# Designing a minibinder against an SRPBCC family protein from Actinomycetes

Target: MNPDPYPGIHWPPGWGPDRCDSFVNHRRRTSASADTVFARLAAVEEWPKWQRAVDRTEVAEDLAVGSRFVVVSPPHTFDGIVGEFVPPSRFGWAAVGDQLSFYQSWLLLDEPGGGALVIFEEASRGLAALLHATGRAELTRGWLDTLPPEP

Starting binder: MKRRLSKSELLELFSEFYRKVKKDYDDDDDNEFEIIFFAAFFKLKDYFEKNDLELTDDSYDILDGAYDDLDDEWERRRR

This is the structural model for those sequences.
């Protein structure tokens, strides 16, 4: 059972927790700062090194809202677009593929004692979202699995 | 205080961005709608930021309607 959607996450028109075929959220505390986590997300060319689901990326230029890139995550190849880019707190991107599309949003909140609360939400559509919801939940945990734990 | 656009101004501006983006794509690929819409919306968002315009909750509601209308149009063309 998914937790309730976090109210501070921004969604583009046509998308959201109640406008998708599958919705996944993860929340996690980490000893890393919001700046550190954001920098990791912004380095799209490095994603294959820490998200096992991503085989490779094709990134031409520095990212900003509207920047396009390619993400190969077998069996999918995604046409990617940056949707939100607000260092250090917000990163959002859309992925469009043949049988799976999603919008993935990150909210990164520094904690007073150090570290950050990481809020991850993803709304997916398509046949793969409908048929493989459990696998999507496991695969999407991979985005957070290599973050340093709480002290 | 940021300036706001009327509903008709918002939809007209969005339609211009949508049309410009759409020109680069073929009409016969179902996946093209989502990428065209995302690209157009994110161009609109960038334009609003650069011109001190406000995207309000009402603006998002209006654009949700535009999404639904365009999605319906694309589905009808495939039938």
């Amino acid at each position: 059972m998914n937790p309730d959607p976090y109210p501070g996450i921004h969604w583009p028109p046509g998308w959201g927790p109640d406008r998708c075929d599958s919705f996944v959220n993860h929340r996690r505390r980490t000893s890393a700062s919001a700046d550190t986590v954001f920098a990791r997300l912004a380095a799209v060319e490095e994603w294959p090194k820490w998200q096992r689901a991503v085989d490779r990326t094709e990134v031409a230029e520095d990212l900003a809202v509207g920047s396009r890139f390619v993400v190969v995550s077998p069996p999918h190849t995604f046409d990617g677009i940056v949707g939100e880019f607000v260092p250090p707190s917000r990163f959002g991107w859309a992925a469009v593929g043949d049988q799976l599309s999603f919008y993935q949003s990150w909210l990164l909140l520094d904690e007073p004692g150090g570290g950050a609360l990481v809020i991850f939400e993803e709304a997916s559509r398509g046949l793969a979202a409908l048929l493989h919801a459990t696998g999507r939940a496991e695969l999407t945990r991979g985005w957070l699995d290599t973050l340093p734990p709480e002290p | 205080m940021k300036r706001r656009l009327s509903k008709s101004e918002l939809l007209e501006l969005f339609s211009e961005f949508y049309r410009k983006v759409k020109k680069d794509y073929d009409d016969d690929d179902d996946n093209e709608f989502e990428i065209i819409f995302f690209a157009a919306f994110f161009k609109l968002k960038d334009y609003f930021e650069k011109n001190d315009l406000e995207l309000t909750d009402d603006s998002y509601d209006i654009l949700d309607g535009a999404y639904d209308d365009l999605d319906d149009e694309w589905e009808r063309r495939r039938r």

All structures and binding effects described here come from computation rather than measurement.

## p.Ile35Trp/p.Phe38Tyr/p.Asp64Trp/p.Tyr67Gln

This variant ranks far lower than the starting design, and no reliable binding pose emerges. In the starting binder, Ile35 and Phe38 of helix 2 rest against target Ile81 and Val96, while Asp64 and Tyr67 of helix 3 make polar contacts with target Arg19 and Arg125. Added bulk may crowd the first pair while the second loses its bonds, but no single substitution can be blamed. The starting binder remains the working design.

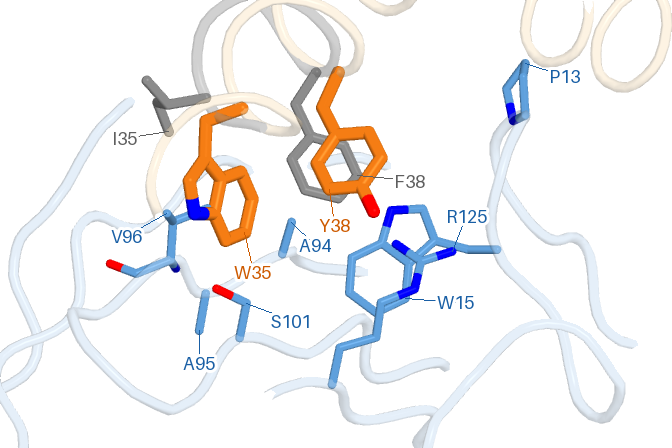
Substitutions p.Phe38Tyr/p.Ile35Trp laid onto the earlier pose near target Trp15 and Val96, with old side chains gray, new ones orange and target residues blue. Each close-up shows one of several predicted models, with close polar atoms joined by dashes; the text goes by what most predictions agree on, which may be fewer bonds.

## p.Asn31Lys/p.Glu34Phe/p.Ala39Arg

These helix 2 substitutions are predicted to weaken binding and are set aside. Binder Lys31 reaches target Val96. Phe34 lies against target Trp15, Val96 and Ser101, but gives up the glutamate's hydrogen bond to Trp15 and salt bridge to Arg125. Binder Arg39 brings positive charge close to target Arg68. In this setting, the new packing may not repay the electrostatic costs.

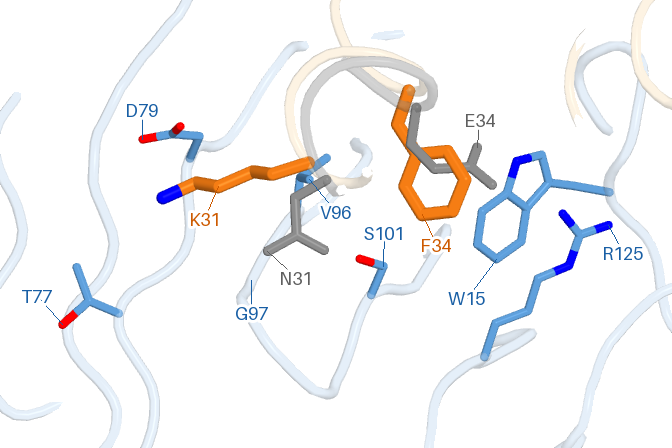
Substitutions p.Glu34Phe/p.Asn31Lys, with target Trp15, Val96, Gly97 and Arg125.

## p.Tyr25Ile/p.Phe42Met

The ranking is essentially unchanged, so the working design stays. Binder loop residue 25 loses its hydrogen bond to target Arg68. On helix 2, Met42 keeps target Val65 and Gly83, adds Gly66, and leaves Pro12 and Ile81. A flexible hydrophobic chain seems an adequate substitute for the ring.

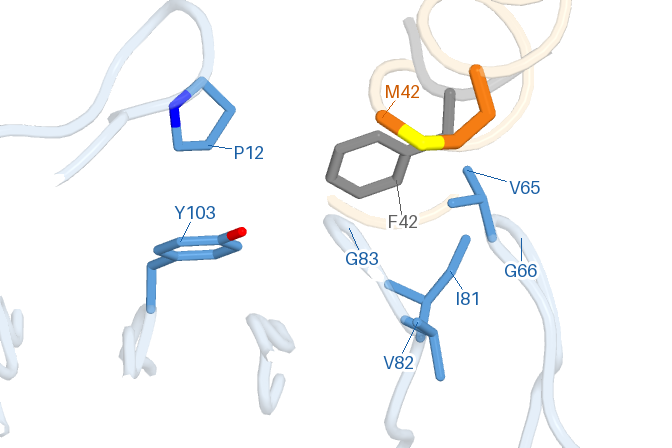
Substitution p.Phe42Met, with target Pro12, Val65, Gly66, Ile81 and Gly83.

## p.Tyr67Arg/p.Asp68Asn

Weaker binding is predicted, and the pair is dropped. Binder Tyr67 covered target Pro13 and Gly14 and hydrogen-bonded to Arg125; arginine instead sets one positive charge beside another. Neutral Asn68 forfeits the salt bridge to target Arg19, and binder Glu34 loses its bridge to Arg125. Both substitutions plausibly make helix 3 a poorer match for these arginines.

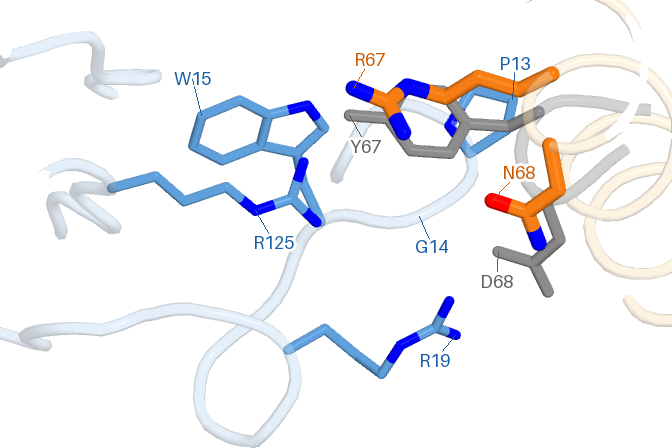
Substitutions p.Tyr67Arg/p.Asp68Asn, with target Pro13, Gly14, Arg19 and Arg125.

## p.Phe42Leu/p.Asp64His/p.Tyr67Arg

This combination ranks much lower, with no dependable pose, and is discarded. It shrinks a hydrophobic contact on helix 2, removes the Asp64 charge that paired with target Arg19, and again installs arginine where tyrosine met target Arg125. Any of these could contribute.

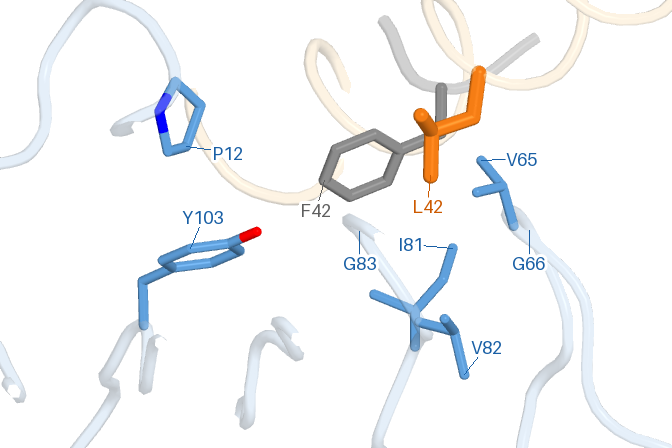
Substitution p.Phe42Leu, with target Pro12, Val65, Ile81 and Gly83.

## p.Tyr60Phe/p.Tyr67Arg

The variant ranks lower and is not kept. Binder Phe60 touches target Pro13 just as tyrosine did. Arg67 again sits near target Arg125, and binder Glu34 again loses its salt bridge there. With Asp68 intact this time, suspicion falls more squarely on Arg67.

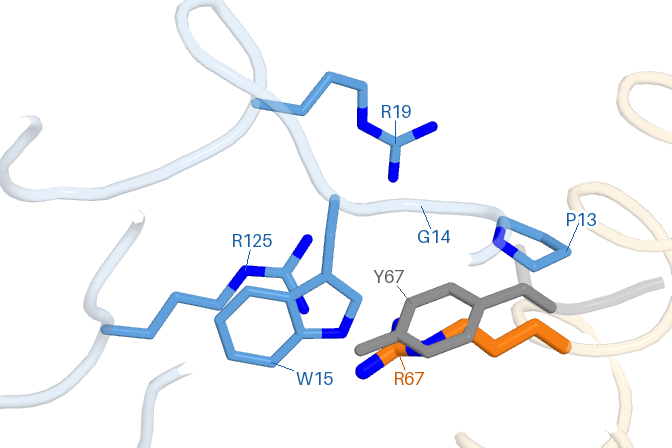
Substitution p.Tyr67Arg, with target Pro13, Gly14 and Arg125.

## p.Asn31Lys/p.Asp46Val

Together these are predicted to strengthen binding, and the variant becomes the working design. Binder Asp46 had no stable partner, whereas valine settles against target Val65, extending the hydrophobic face of helix 2. Binder Phe42 also picks up target Val82. Lys31 only grazes target Val96 and Gly97, so Val46 is the likelier contributor, though it is not tested alone.

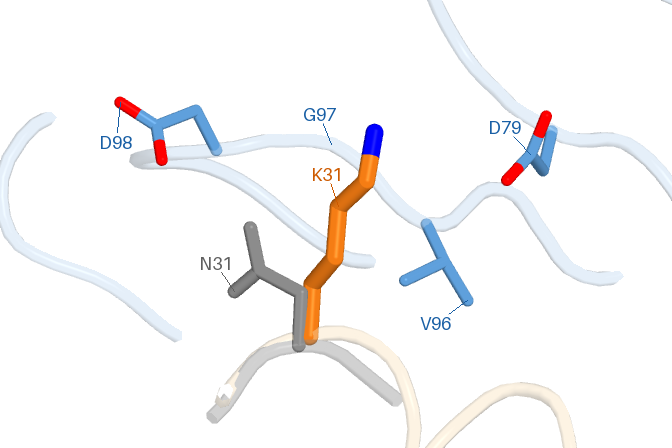
Substitution p.Asn31Lys, with target Val96, Gly97 and Asp98.

## p.Glu34Gln/p.Val46Ala/p.Tyr60Gln

This set ranks below the working design and is left behind. Binder Gln34 hydrogen-bonds to target Ser101 but loses Trp15 and Arg125, and Ala46 appears too short to reach target Val65. Gln60 keeps target Pro13 and adds a hydrogen bond to the Trp11 backbone. The new bonds apparently do not cover the losses.

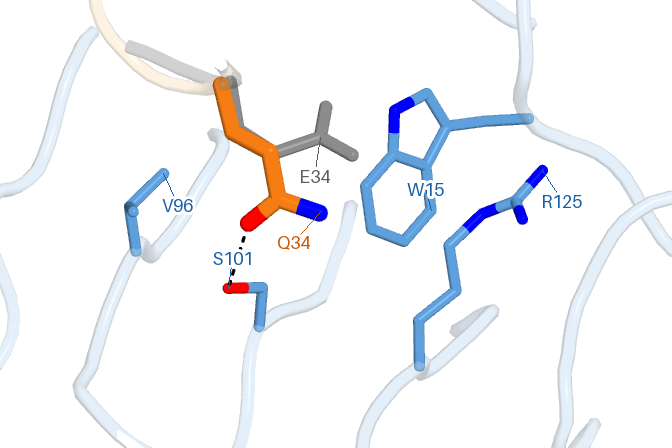
Substitution p.Glu34Gln, with target Trp15, Val96, Ser101 and Arg125.

## p.Arg19Lys/p.Asp27Leu/p.Ile36Val

Predicted binding weakens sharply, and none of these is adopted. The binder's own Arg19, on helix 1, and Ile36, on helix 2, have no lasting target contact before or after substitution. Loop residue Leu27 brushes target Arg68, which binder Ile35 stops touching. Such small contact changes do not explain so large a drop.

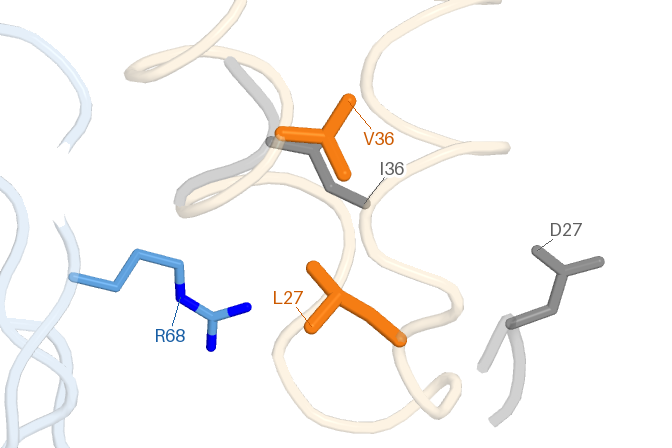
Substitutions p.Asp27Leu/p.Ile36Val near target Arg68, with the old binder laid onto the new pose.

## p.Lys31Arg/p.Ile35His/p.Ala39Ser/p.Phe42Trp

The variant ranks far lower and is dropped despite new bonds, from binder Arg31 to target Asp98 and from Trp42 to the target Gly83 backbone. Both His35 and Trp42 lose contact with target Ile81, which Ser39 only skims. Uncovering this hydrophobic strand residue may cost more than the polar contacts return.

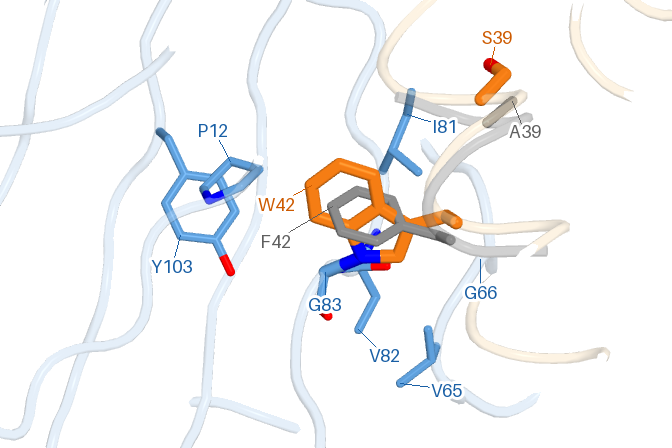
Substitutions p.Phe42Trp/p.Ala39Ser, with target Val65, Ile81, Gly83 and Tyr103.

## p.Arg4Ile/p.Glu34Phe/p.Ala39Arg

This variant ranks higher and takes over as the working design. Binder Phe34 exchanges the glutamate's polar bonds for packing across target Trp15, Val96, Ser101 and Arg125. Arg39 now lies against target Arg68 despite their like charges, while binder Tyr25 and Ile35 lose their hold on it. Loop residue Ile4 makes no stable target contact.

Phe34 and Arg39 appeared earlier in a lower-ranked variant that lacked Val46 and Ile4. Their packing against the target arginines is new and may help, suggesting that their value depends on the surrounding sequence.

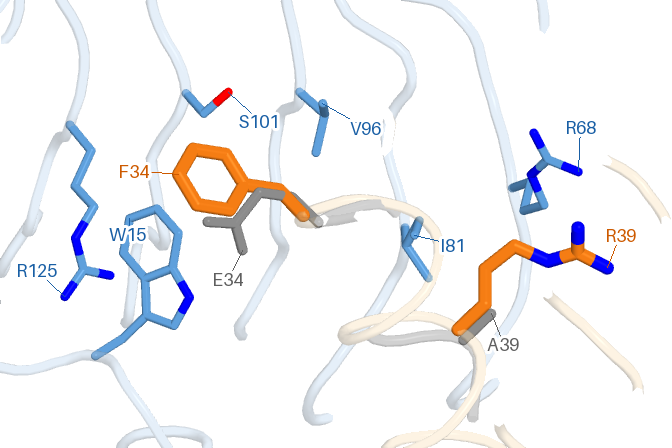
Substitutions p.Glu34Phe/p.Ala39Arg, with target Trp15, Arg68, Val96 and Arg125.

## p.Phe41Trp/p.Val46Ala/p.Asp64Glu

Much weaker binding is predicted, so the working design stands. Binder Trp41 retains target Pro12 and Pro13, and Glu64 keeps its hydrogen bond to the Gly14 backbone while reaching Pro13 and Arg19. However, Ala46 again loses target Val65, and binder Ile35 slips off Ile81. Lost hydrophobic contact is a plausible cause, though the larger side chains may also fit less well.

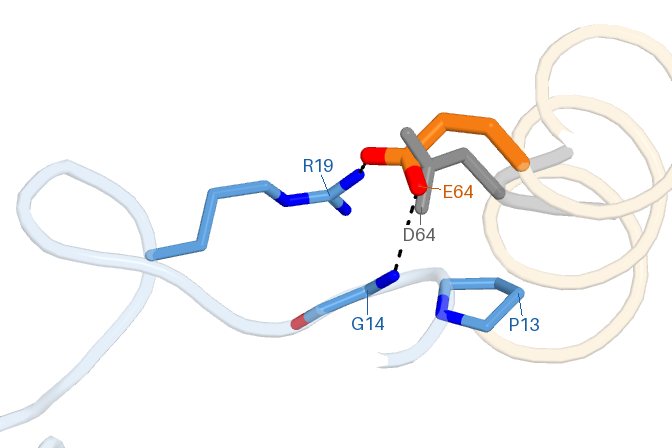
Substitution p.Asp64Glu, with target Pro13, Gly14 and Arg19.

## p.Tyr25Gly/p.Ile35Leu

Predicted binding holds about steady, and the pair is not carried forward. Binder Tyr25 was only grazing target Arg68, so its ring probably contributed little. Leu35 loses target Asp79 but preserves the hydrophobic contacts with Ile81 and Val96.

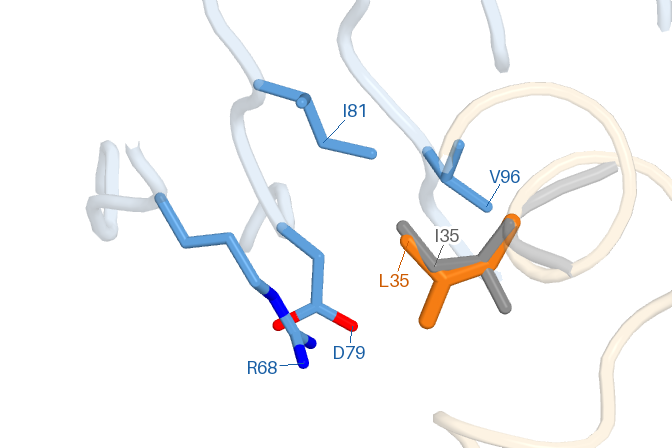
Substitution p.Ile35Leu, with target Asp79, Ile81 and Val96.

## p.Val46Ile/p.Tyr60Met/p.Asp68His

These substitutions rank far lower and are discarded. Binder Ile46 and Met60 keep target Val65 and Pro13, respectively. His68 loses the salt bridge to target Arg19, although binder Asp64 forms one, and Phe34 and Phe38 lose target Arg125 and Val96. Removing the acid may matter, but the contacts only partly account for the fall.

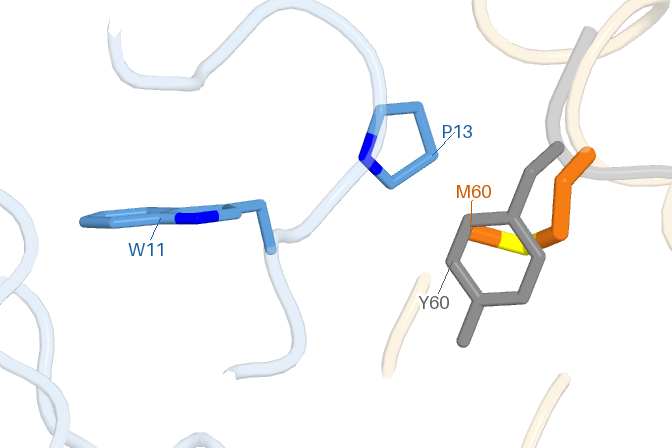
Substitution p.Tyr60Met, with target Trp11 and Pro13.

## p.Phe34Val/p.Phe42Leu

Replacing both rings is predicted to weaken binding, and the phenylalanines stay. Binder Val34 retains only target Val96, while Leu42 keeps Val65 and Gly83 but loses Pro12 and Ile81. Binder Phe38 also leaves target Trp15 and Val96. Methionine at 42 lost the same partners without an evident penalty, which points toward the smaller residue at 34.

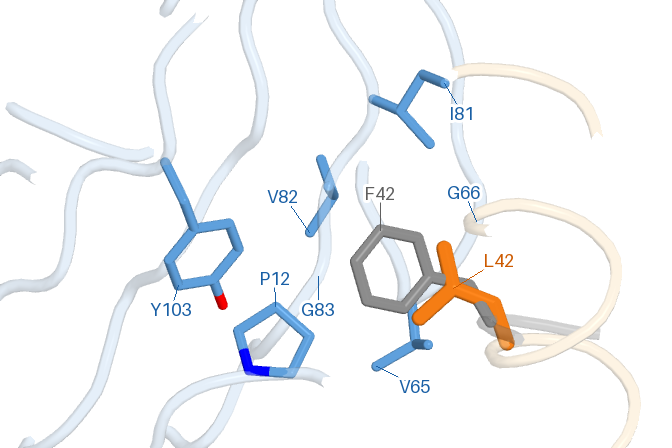
Substitution p.Phe42Leu, with target Pro12, Val65, Ile81 and Gly83.

## p.Asp27Leu/p.Ile35Leu/p.Asp52Asn/p.Arg77Ala

Stronger binding is predicted, making this the working design. Binder Leu35 touches target Asp79, Ile81 and Val96, as isoleucine did. Loop residues 27 and 52 and helix 3 residue 77 have no stable target contact in either form. Binder Lys31 now nestles against target Val96 and Gly97, while Asp29 approaches the like-charged Asp98. The benefit may be indirect, and the contacts do not identify its source.

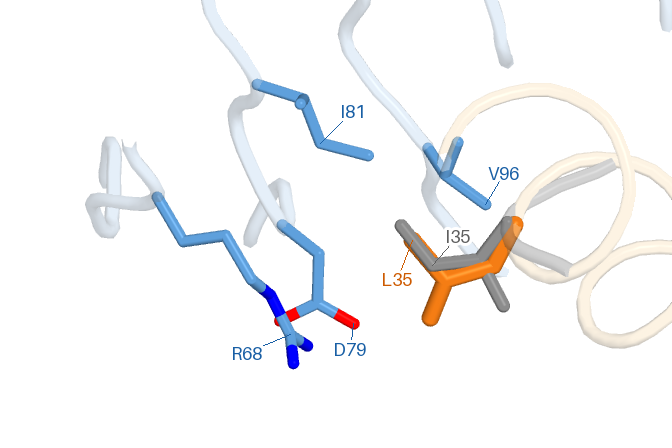
Substitution p.Ile35Leu, with target Asp79, Ile81 and Val96.

## p.Lys31Asn/p.Phe34Glu/p.Val46Asp

Restoring these starting residues ranks far lower, so the reversions are dropped. Binder Asn31 replaces lysine's packing and its salt bridge to target Asp98 with hydrogen bonds to Gly97 and Asp98. Glu34 regains its polar bonds to target Trp15 and Arg125 but leaves Val96 and Ser101, and Asp46 loses Val65. Collectively, the residues with more nonpolar surface seem to suit this face better.

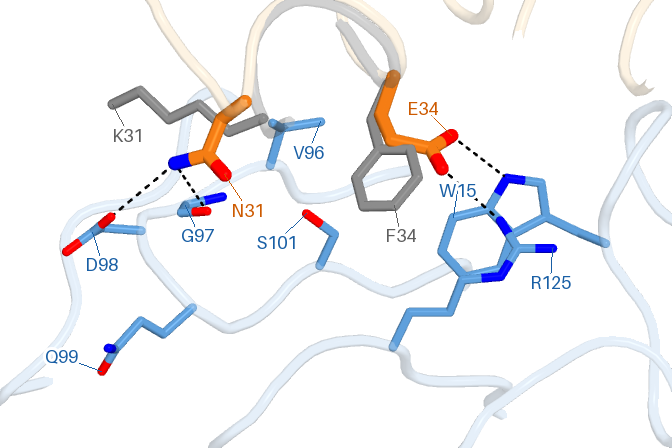
Substitutions p.Phe34Glu/p.Lys31Asn, with target Trp15, Val96, Asp98 and Arg125.

## p.Lys31Met/p.Phe38His/p.Arg39Gln/p.Phe41Thr

The ranking falls steeply, no trustworthy pose remains, and the variant is set aside. Binder Phe38 had contacted target Pro12, Trp15, Ala94 and Val96, while Phe41 covered Pro12 and Pro13. Smaller, more polar replacements probably erode this hydrophobic center. Met31 also cannot form a salt bridge, and Gln39 alters the residue facing target Arg68.

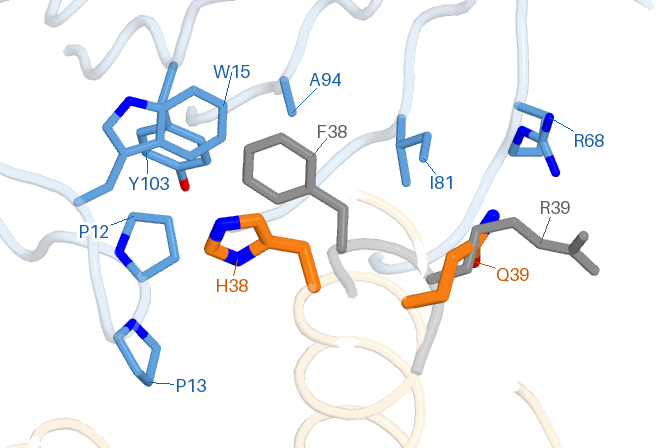
Substitutions p.Phe38His/p.Arg39Gln, with target Pro12, Trp15, Arg68 and Ala94.

## p.Leu35Ser/p.Phe37Gln/p.Phe38Asn/p.Tyr67Phe

This variant is predicted to weaken binding greatly, leaves the pose uncertain, and is not kept. Polar side chains replace binder residues that covered target Ile81, Val96, Pro13 and Trp15, likely stripping helix 2 of much of its grip. Phe67 also lacks the hydroxyl that could bond to target Arg125.

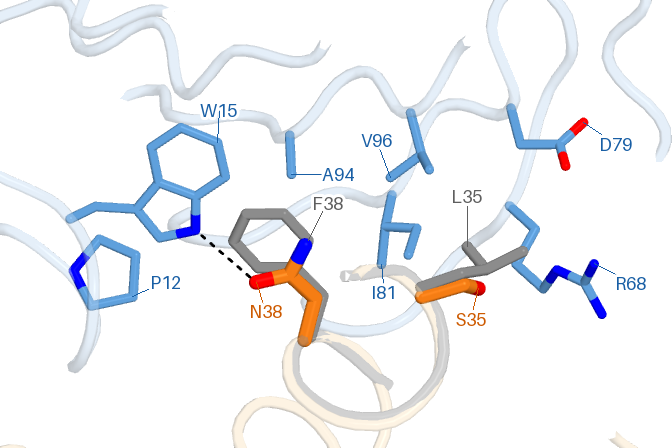
Substitutions p.Phe38Asn/p.Leu35Ser, with target Pro12, Trp15, Ile81 and Val96.

## The final design

The best design overall carries p.Arg4Ile/p.Asp27Leu/p.Asn31Lys/p.Glu34Phe/p.Ile35Leu/p.Ala39Arg/p.Asp46Val/p.Asp52Asn/p.Arg77Ala. It ranks far higher than the start, and its interface is predicted with confidence.

Final binder: MKRILSKSELLELFSEFYRKVKKDYDLDDDKEFFLIFFRAFFKLKVYFEKNNLELTDDSYDILDGAYDDLDDEWERARR

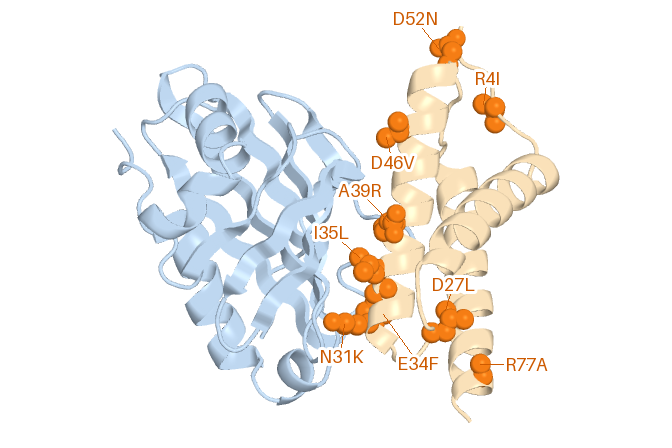
The final complex, with the target pale blue, the binder pale orange and side chains that differ from the start as orange spheres.

## What this target wants from a binder

The predictions favor a broad hydrophobic face on binder helix 2. Phe34 and Phe38 cover target Trp15 and Val96, leucine or isoleucine at 35 meets Ile81, and Phe37 and Phe41 rest on the Pro12–Pro13 loop. Phenylalanine at 42, where methionine also seems tolerated, and valine at 46 extend this face to target Val65. At the edges, binder Lys31 pairs with target Asp98 and Lys45 bonds to the Gly83 backbone.

On helix 3, the predictions favor keeping Tyr60 and Leu63 against target Pro13, aspartates at 64 and 68 facing target Arg19, and Tyr67 bonded to target Arg125.

They disfavor polar replacements at binder 35, 37, 38 and 41, alanine or aspartate at 46, arginine at 67, and loss of the helix 3 acids. Like charges are not always prohibitive, as binder Arg39 shows, and extra hydrogen bonds do not reliably offset lost packing. Because every variant combines substitutions, each single-position preference remains an inference.